A helical minibinder against a polyketide cyclase/dehydrase

The surface that the binder covered on this polyketide cyclase/dehydrase was mostly helical, with a neighbouring strand and loops completing the site. It offered nonpolar side chains, among them proline, valine, leucine and phenylalanine, along with positively charged arginines. All structures, and every gain, loss or lack of change described here, were estimated by computation rather than measured.

Target sequence: MEQATSQIPASPDAIRHALLDALSLPEWNEAFLSIDGPARPTVGTPYALRVRPGFTGTLVYTVIEPDRVEMEWDVPGFHETGSWTLGPTGRVTHAFAQTGPLATVLRPAYRGIAAVRLDRLANRLAQLTRAA

Starting binder, 76 residues: ILEFIERVLKELEEIKKKSNPEKQEYIQEAIEDYKAGREEIKKLIKKGLASKKMLDGIEDVQAERFEYFKSKLENN

Co-folded model of the target and the binder:
């Protein structure tokens, strides 16, 4: 398991909205090439996922709460469980664990990625603020 | 991929020798990750479950992340 915590300069509601914007996840999650499915996620609804360097898989949201979002995704031989915990001032903790033989192969690529994901999320939120 | 990983492991050992104790521990964890991945790749190849396209793609991703890892070490 790996985790990181960062202070993101955005409201908790804006951060949560970005996490729940499933179809935009590839804009900031480094692993995702594309995702397809409903615009509004519900717990258990499968999304069609393509992951670097070209694997096909599935993503589902497993928890959707005001201060916590969890999702899981799979490609053959690889499973990730992940969580995002939101504090009232924009403090975000991201934690994940990966299992399977492909996860062992890709572990060097994912070392330290929780902090990278937080950084990219913050950049995404900054972009959305400017466009608004 | 296997040749790439052997080059990475050699380079990481050399970087580790030049590093302070805190960096040495961090680098050693990466070395162990690459070694475990190497052994898993060997199993996939032996079982006939690894295509050239798949292995080339994995190498590309790992090469990109290795350069990022090195840049983080130099900036510390």
């Amino acid at each position: 398991m790996e985790q990181a915590t960062s202070q993101i300069p955005a409201s908790p509601d804006a951060i949560r909205h970005a996490l729940l914007d499933a179809l935009s996840l590839p804009e900031w999650n480094e692993a995702f090439l594309s995702i397809d499915g409903p615009a509004r996620p519900t717990v258990g609804t499968p999304y069609a996922l393509r992951v670097r360097p070209g694997f096909t898989g599935t993503l589902v949201y497993t928890v959707i709460e005001p201060d916590r979002v969890e999702m899981e995704w799979d490609v053959p031989g690889f499973h990730e469980t992940g969580s995002w915990t939101l504090g009232p001032t924009g403090r975000v903790t991201h934690a994940f664990a990966q299992t399977g033989p492909l996860a062992t192969v890709l572990r060097p690529a994912y070392r330290g990625i929780a902090a990278v994901r937080l950084d990219r999320l913050a950049n995404r939120l900054a972009q959305l603020t400017r466009a608004a | 991929i296997l040749e790439f990983i052997e080059r990475v492991l050699k380079e990481l050992e050399e970087i580790k020798k030049k590093s302070n104790p805190e960096k040495q521990e961090y680098i050693q964890e990466a070395i162990e990750d690459y070694k475990a991945g190497r052994e898993e790749i060997k199993k996939l190849i032996k079982k006939g479950l690894a295509s050239k396209k798949m292995l080339d793609g994995i190498e590309d991703v790992q090469a990109e992340r290795f350069e990022y890892f090195k840049s983080k070490l130099e900036n510390n």

The binder faced the site with its second and third helices. Each round applied one or more swaps to the incumbent, the best design up to that point, and was judged against it.

Round one changed glycine 37 to alanine and glutamate 40 to methionine, both in the binder's second helix. Gly37 had only grazed the target's Thr104 and Val105, while Glu40 had rested against those residues and Pro101. The pair was predicted to be advantageous, and the variant became the incumbent. Ala37 now sat against the target's Val105 and Pro108, and Met40 kept the glutamate's partners. The added methyl group may have filled a small gap and steadied the helix, and methionine may have suited the largely nonpolar patch better than a charge, but neither swap was tested alone.

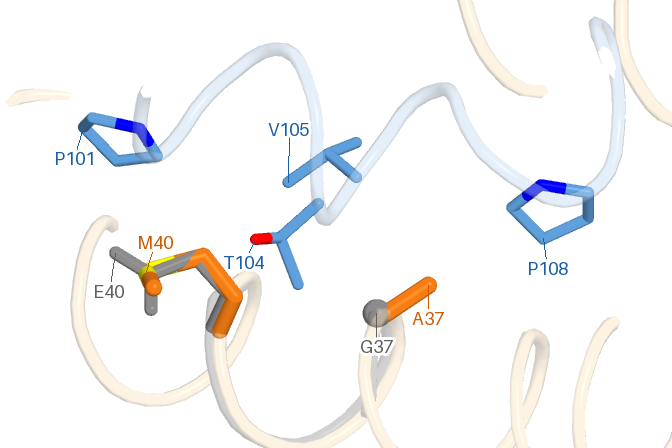
Glycine 37 to alanine and glutamate 40 to methionine, with old side chains in gray, new ones in orange and the target's Pro101, Thr104, Val105 and Pro108 in blue. Each close-up shows one of several predicted models, with close polar atoms joined by dashes; only those that persist from model to model count as bonds in the text.

Round two swapped aspartate 33 to lysine and leucine 44 to tyrosine in the second helix, and glycine 57 to asparagine in the third. Asp33 had lain against the target's Arg107 and Pro108, forming salt bridges with Arg107 and Arg111. Leu44 had brushed the target's Val105, and Gly57 its Pro53. The predicted effect was strongly negative, and the swaps were dropped. The variant could not be placed reliably on the target. A positive lysine facing arginines was a plausible cause, although the other enlarged side chains may have contributed.

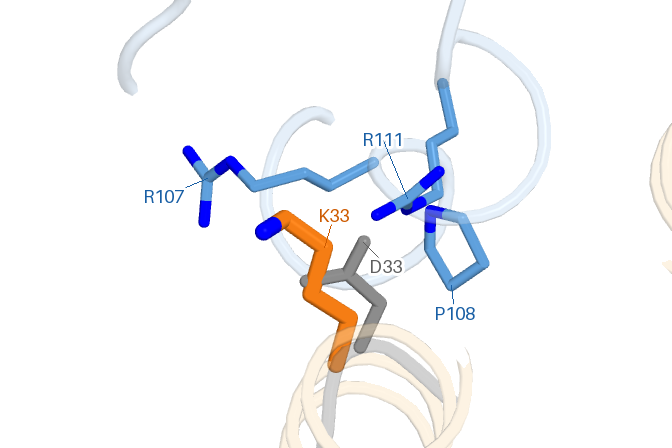
Aspartate 33 to lysine, beside the target's Arg107, Pro108 and Arg111.

Round three combined alanine 37 to leucine with two swaps in the third helix, glutamate 64 to histidine and arginine 65 to lysine. Ala37 had touched the target's Val105 and Pro108. Glu64 had formed a salt bridge with the target's Arg52, near its like-charged Glu30, and Arg65 had leaned on the target's Ala109 and hydrogen-bonded to the backbone there and at Arg111. The set was predicted to be severely damaging, so the incumbent stood. No dependable model of the complex emerged. Crowding by leucine, loss of the salt bridge and lysine's more limited hydrogen bonding were all possible reasons.

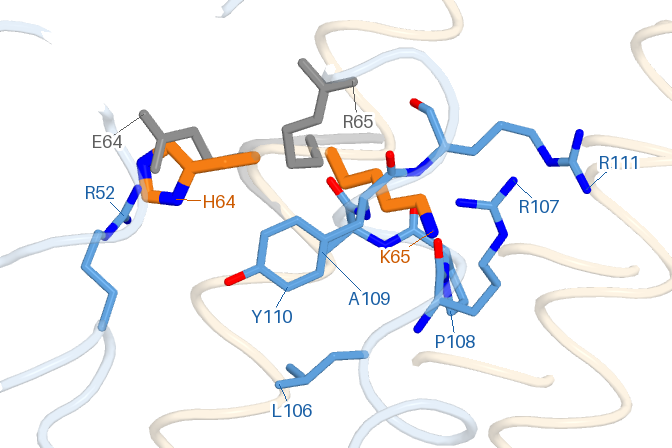
Arginine 65 to lysine and glutamate 64 to histidine, overlaid on the earlier design's pose near the target's Arg52, Ala109 and Arg111.

Round four changed valine 61 to isoleucine in the third helix, where the valine had met the target's loop residues Arg52 and Pro53. The swap was predicted to be tolerated, but brought no gain and was not kept. Ile61 had the same partners, while the binder's Ile58 lost contact with the target's Phe55. There seemed to be room for a slightly larger branched side chain.

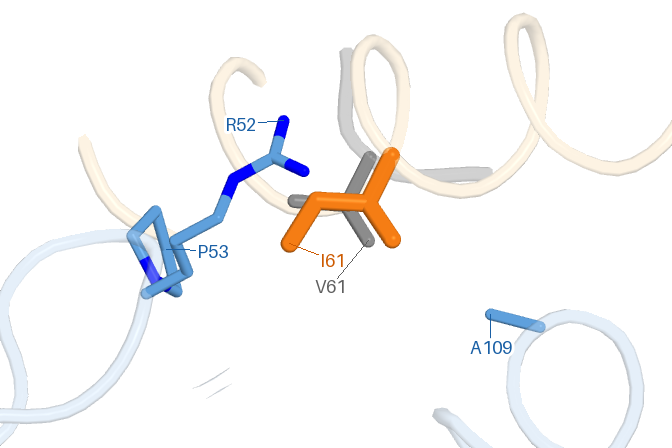
Valine 61 to isoleucine, with the target's Arg52, Pro53 and Ala109.

Round five swapped glutamate 29 to tryptophan, isoleucine 58 to tryptophan and glutamate 64 to serine. Glu29, in the second helix, had paired with the target's Arg111, and Glu64 with its Arg52. Ile58, in the third helix, had nestled among the target's Phe55, Val105 and Leu106. A large negative effect was predicted, and the incumbent remained. Trp29 lay against Arg111 without a salt bridge, and Ser64 made no lasting contact. Trp58 touched the target's Phe55, Leu102 and Val105. Elsewhere in the binder, Asp33 settled against Arg111 and Met54 parted from Phe55. The aromatic contacts apparently did not make up for the lost charge pairs, or the bulk at position 58 disturbed the fit.

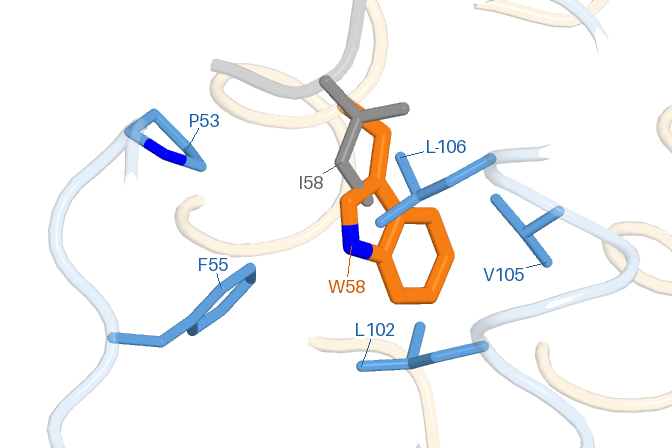
Isoleucine 58 to tryptophan, among the target's Phe55, Leu102, Val105 and Leu106.

Round six paired glutamate 29 to tryptophan with alanine 37 to valine. Glu29 had bridged to the target's Arg111, and Ala37 had fitted against its Val105 and Pro108. The combination was predicted to be highly damaging and was discarded. Its position on the target was too uncertain to assign contacts. The missing salt bridge, a branched side chain in a tight space, or both could have been responsible.

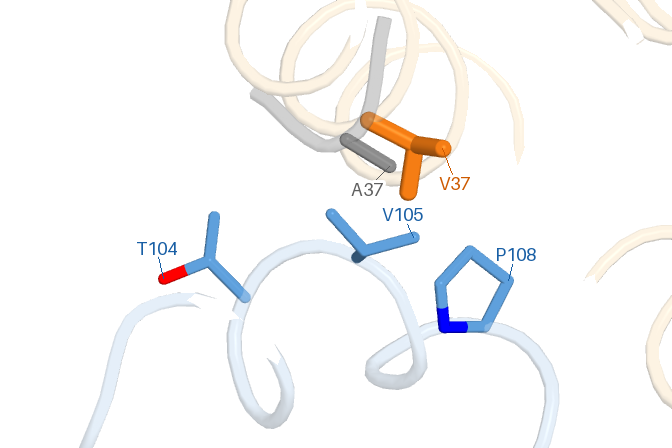
Alanine 37 to valine, facing the target's Thr104, Val105 and Pro108.

Round seven changed alanine 30 to asparagine in the second helix, where the alanine had only skimmed the target's Arg111. The predicted effect was neutral, leaving the incumbent in place. Asn30 touched that arginine just as lightly, which suggested a position at the margin of the interface.

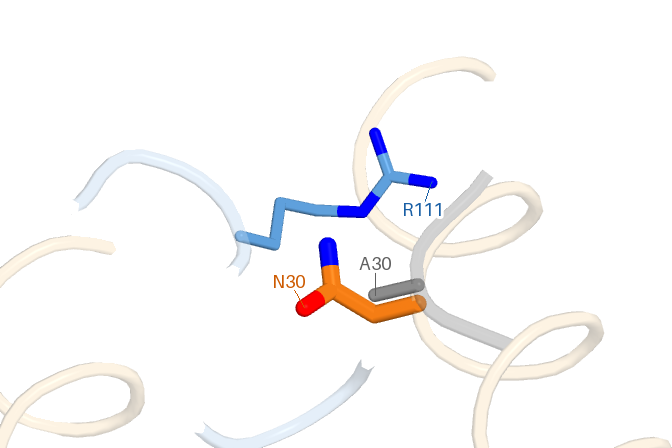
Alanine 30 to asparagine, near the target's Arg111.

Round eight swapped isoleucine 58 to glutamine, replacing a side chain that had touched the target's Phe55, Val105 and Leu106. This single swap was predicted to be severely damaging and was rejected. Gln58 still reached Val105 and Leu106 but not Phe55, and the binder's Val61 lost contact with the target's Arg52. Because position 58 had parted from Phe55 harmlessly in round four, the likelier cost was a polar amide placed among nonpolar groups that could not satisfy its hydrogen bonds.

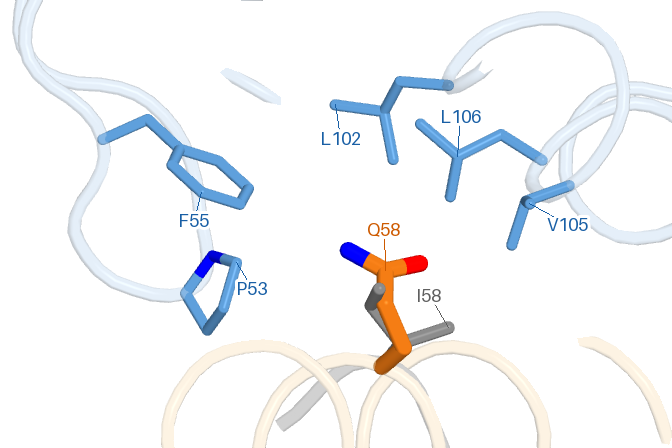
Isoleucine 58 to glutamine, with the target's Phe55, Val105 and Leu106.

Round nine changed glutamine 62 to leucine in the third helix. The glutamine had donated a hydrogen bond to the backbone of the target's Val105. The predicted effect was positive, and this design took over as the incumbent. Leu62 gave up that bond and rested on the target's Pro108, while the binder's Glu29 and Asp33 both gained close contact with Arg111. Covering the nonpolar proline ring was probably worth more than a hydrogen bond for which water could compete.

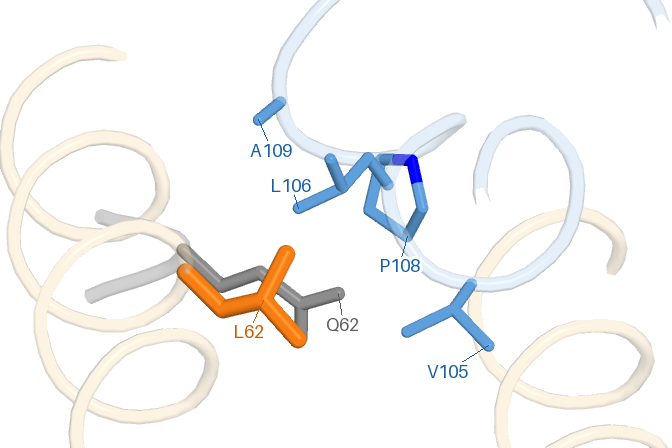
Glutamine 62 to leucine, beside the target's Val105 and Pro108.

Round ten swapped tyrosine 26 to isoleucine and alanine 36 to glycine in the second helix, together with valine 61 to isoleucine. Tyr26 had made no persistent contact, Ala36 had grazed the target's Thr104, and Val61 had met its Arg52 and Pro53. Together they were predicted to be advantageous, and all three entered the incumbent. Contacts at those positions were unchanged, while Asp33 lay less closely against the target's Arg111 and Ile58 parted from its Phe55. The contacts did not explain the gain, and Ile61 alone had been neutral in an earlier incumbent.

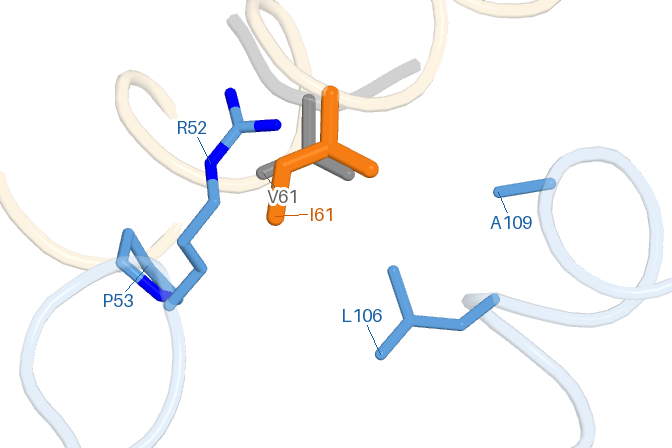
Valine 61 to isoleucine, near the target's Arg52, Pro53, Leu106 and Ala109.

Round eleven changed lysine 72 to glutamate in the third helix, where the lysine had no regular partner on the target. The charge reversal was predicted to be tolerated, though it was not adopted. Glu72 found no partner either, and presumably lay too far away for its charge to matter.

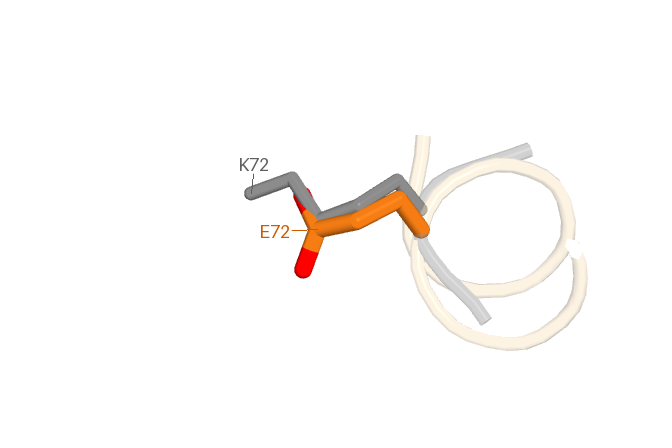
Lysine 72 to glutamate, with no target residue near enough to show.

Round twelve swapped isoleucine 41 to valine, isoleucine 61 to tryptophan and arginine 65 to tryptophan. Ile41, in the second helix, had touched the target's Val105, and Ile61 its Arg52 and Pro53. Arg65 had bonded to the target backbone at Ala109 and Arg111. The predicted effect was sharply negative, and the incumbent held. Val41 kept its partner, Trp61 reached the target's Ala31, Arg52, Leu106 and Tyr110, and Trp65 lay on its Ala109, Ile113 and Val116. This wider reach may have been outweighed by the lost backbone hydrogen bonds or the strain of fitting large rings, though no swap could be singled out.

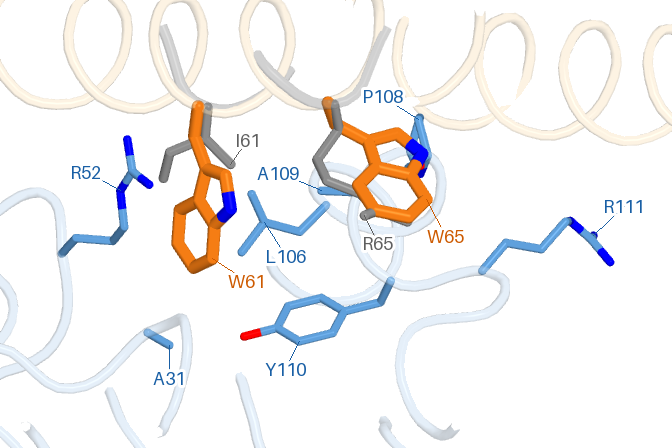
Isoleucine 61 to tryptophan and arginine 65 to tryptophan, with the target's Ala31, Arg52, Leu106, Ala109, Tyr110 and Arg111.

Round thirteen made a swap in each helix: lysine 10 to serine, alanine 30 to asparagine and serine 71 to asparagine. None of the old residues had touched the target consistently in this incumbent. No appreciable change was predicted, and the swaps were set aside. Asn30 brushed the target's Arg111 while the others stayed clear, so all were probably too peripheral to count.

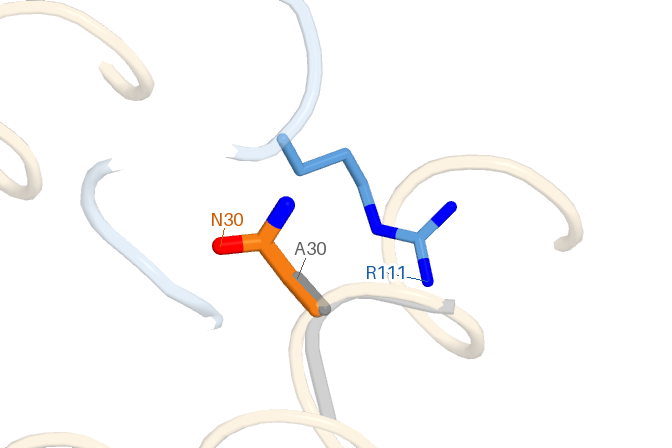
Alanine 30 to asparagine, alongside the target's Arg111.

Round fourteen applied alanine 30 to asparagine by itself, again replacing an alanine without a stable contact. The swap was predicted to be tolerated, and the incumbent was unchanged. Asn30 made only glancing contact with the target's Arg111, apparently too little to help or hinder.

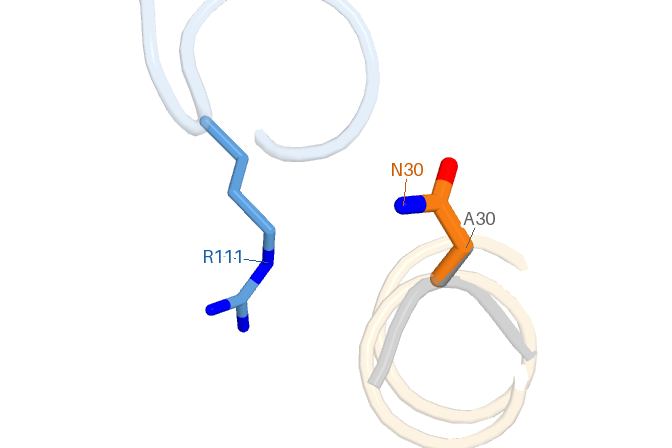
Alanine 30 to asparagine, shown with the target's Arg111.

Round fifteen changed lysine 42 to arginine in the second helix, where the lysine had not steadily engaged the target. Its predicted effect was neutral, and the lysine stayed. Arg42 also lacked a lasting contact, so keeping the same charge outside the interface probably altered little.

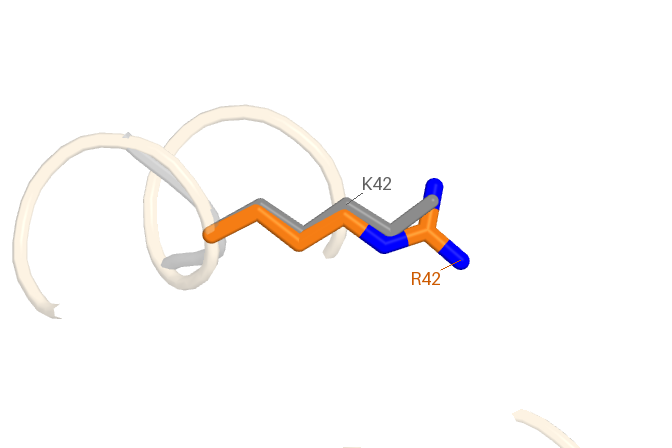
Lysine 42 to arginine, with no target residue within drawing range.

Round sixteen swapped alanine 37 to isoleucine, where the alanine had sat against the target's Val105 and Pro108. The swap was predicted to be severely damaging and was not retained. No trustworthy arrangement of the complex was found, as with the earlier leucine and valine variants. Here the swap stood alone, supporting the inference that this space admitted a methyl group but little more.

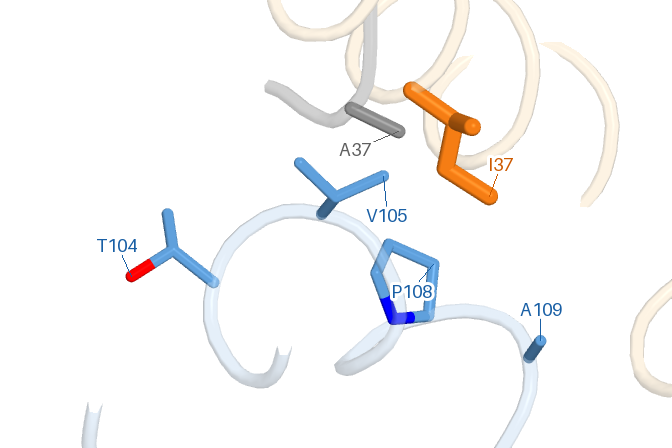
Alanine 37 to isoleucine, facing the target's Thr104, Val105, Pro108 and Ala109.

The best design overall was the incumbent from round ten, carrying Ile26, Gly36, Ala37, Met40, Ile61 and Leu62. Relative to the start, their combined predicted effect was strongly positive, and the interface was modelled with confidence.

Final binder: ILEFIERVLKELEEIKKKSNPEKQEIIQEAIEDYKGAREMIKKLIKKGLASKKMLDGIEDILAERFEYFKSKLENN

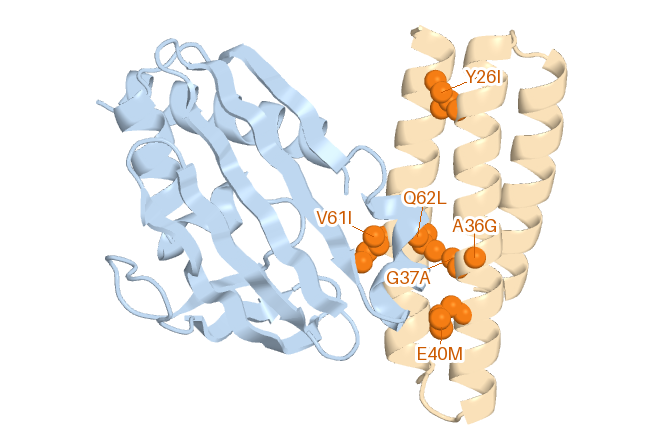
The whole final complex, with the target in pale blue, the binder in pale orange and side chains that differ from the start as orange spheres.

The predictions favored a binder with a closely fitted nonpolar centre. Its Ala37, Met40, Ile41 and Ile58 gathered around the target's Val105, Tyr34 and Leu62 covered the target's Pro108, and Met54 and Tyr68 met its Phe55 and Val116, respectively. Either valine or isoleucine served at binder position 61. Around this centre, the favored designs kept acidic residues at positions 29, 33 and 64 opposite the target's arginines, and Arg65 for hydrogen bonds to the target backbone. Binder positions 30, 42 and 72 were indifferent to the swaps tried. The clearest things to avoid were a bulky side chain at position 37 and a polar one at 58. On the weaker evidence of combined swaps, the predictions also disfavored removing or reversing the acidic charges, replacing Arg65 and crowding the interface with tryptophan.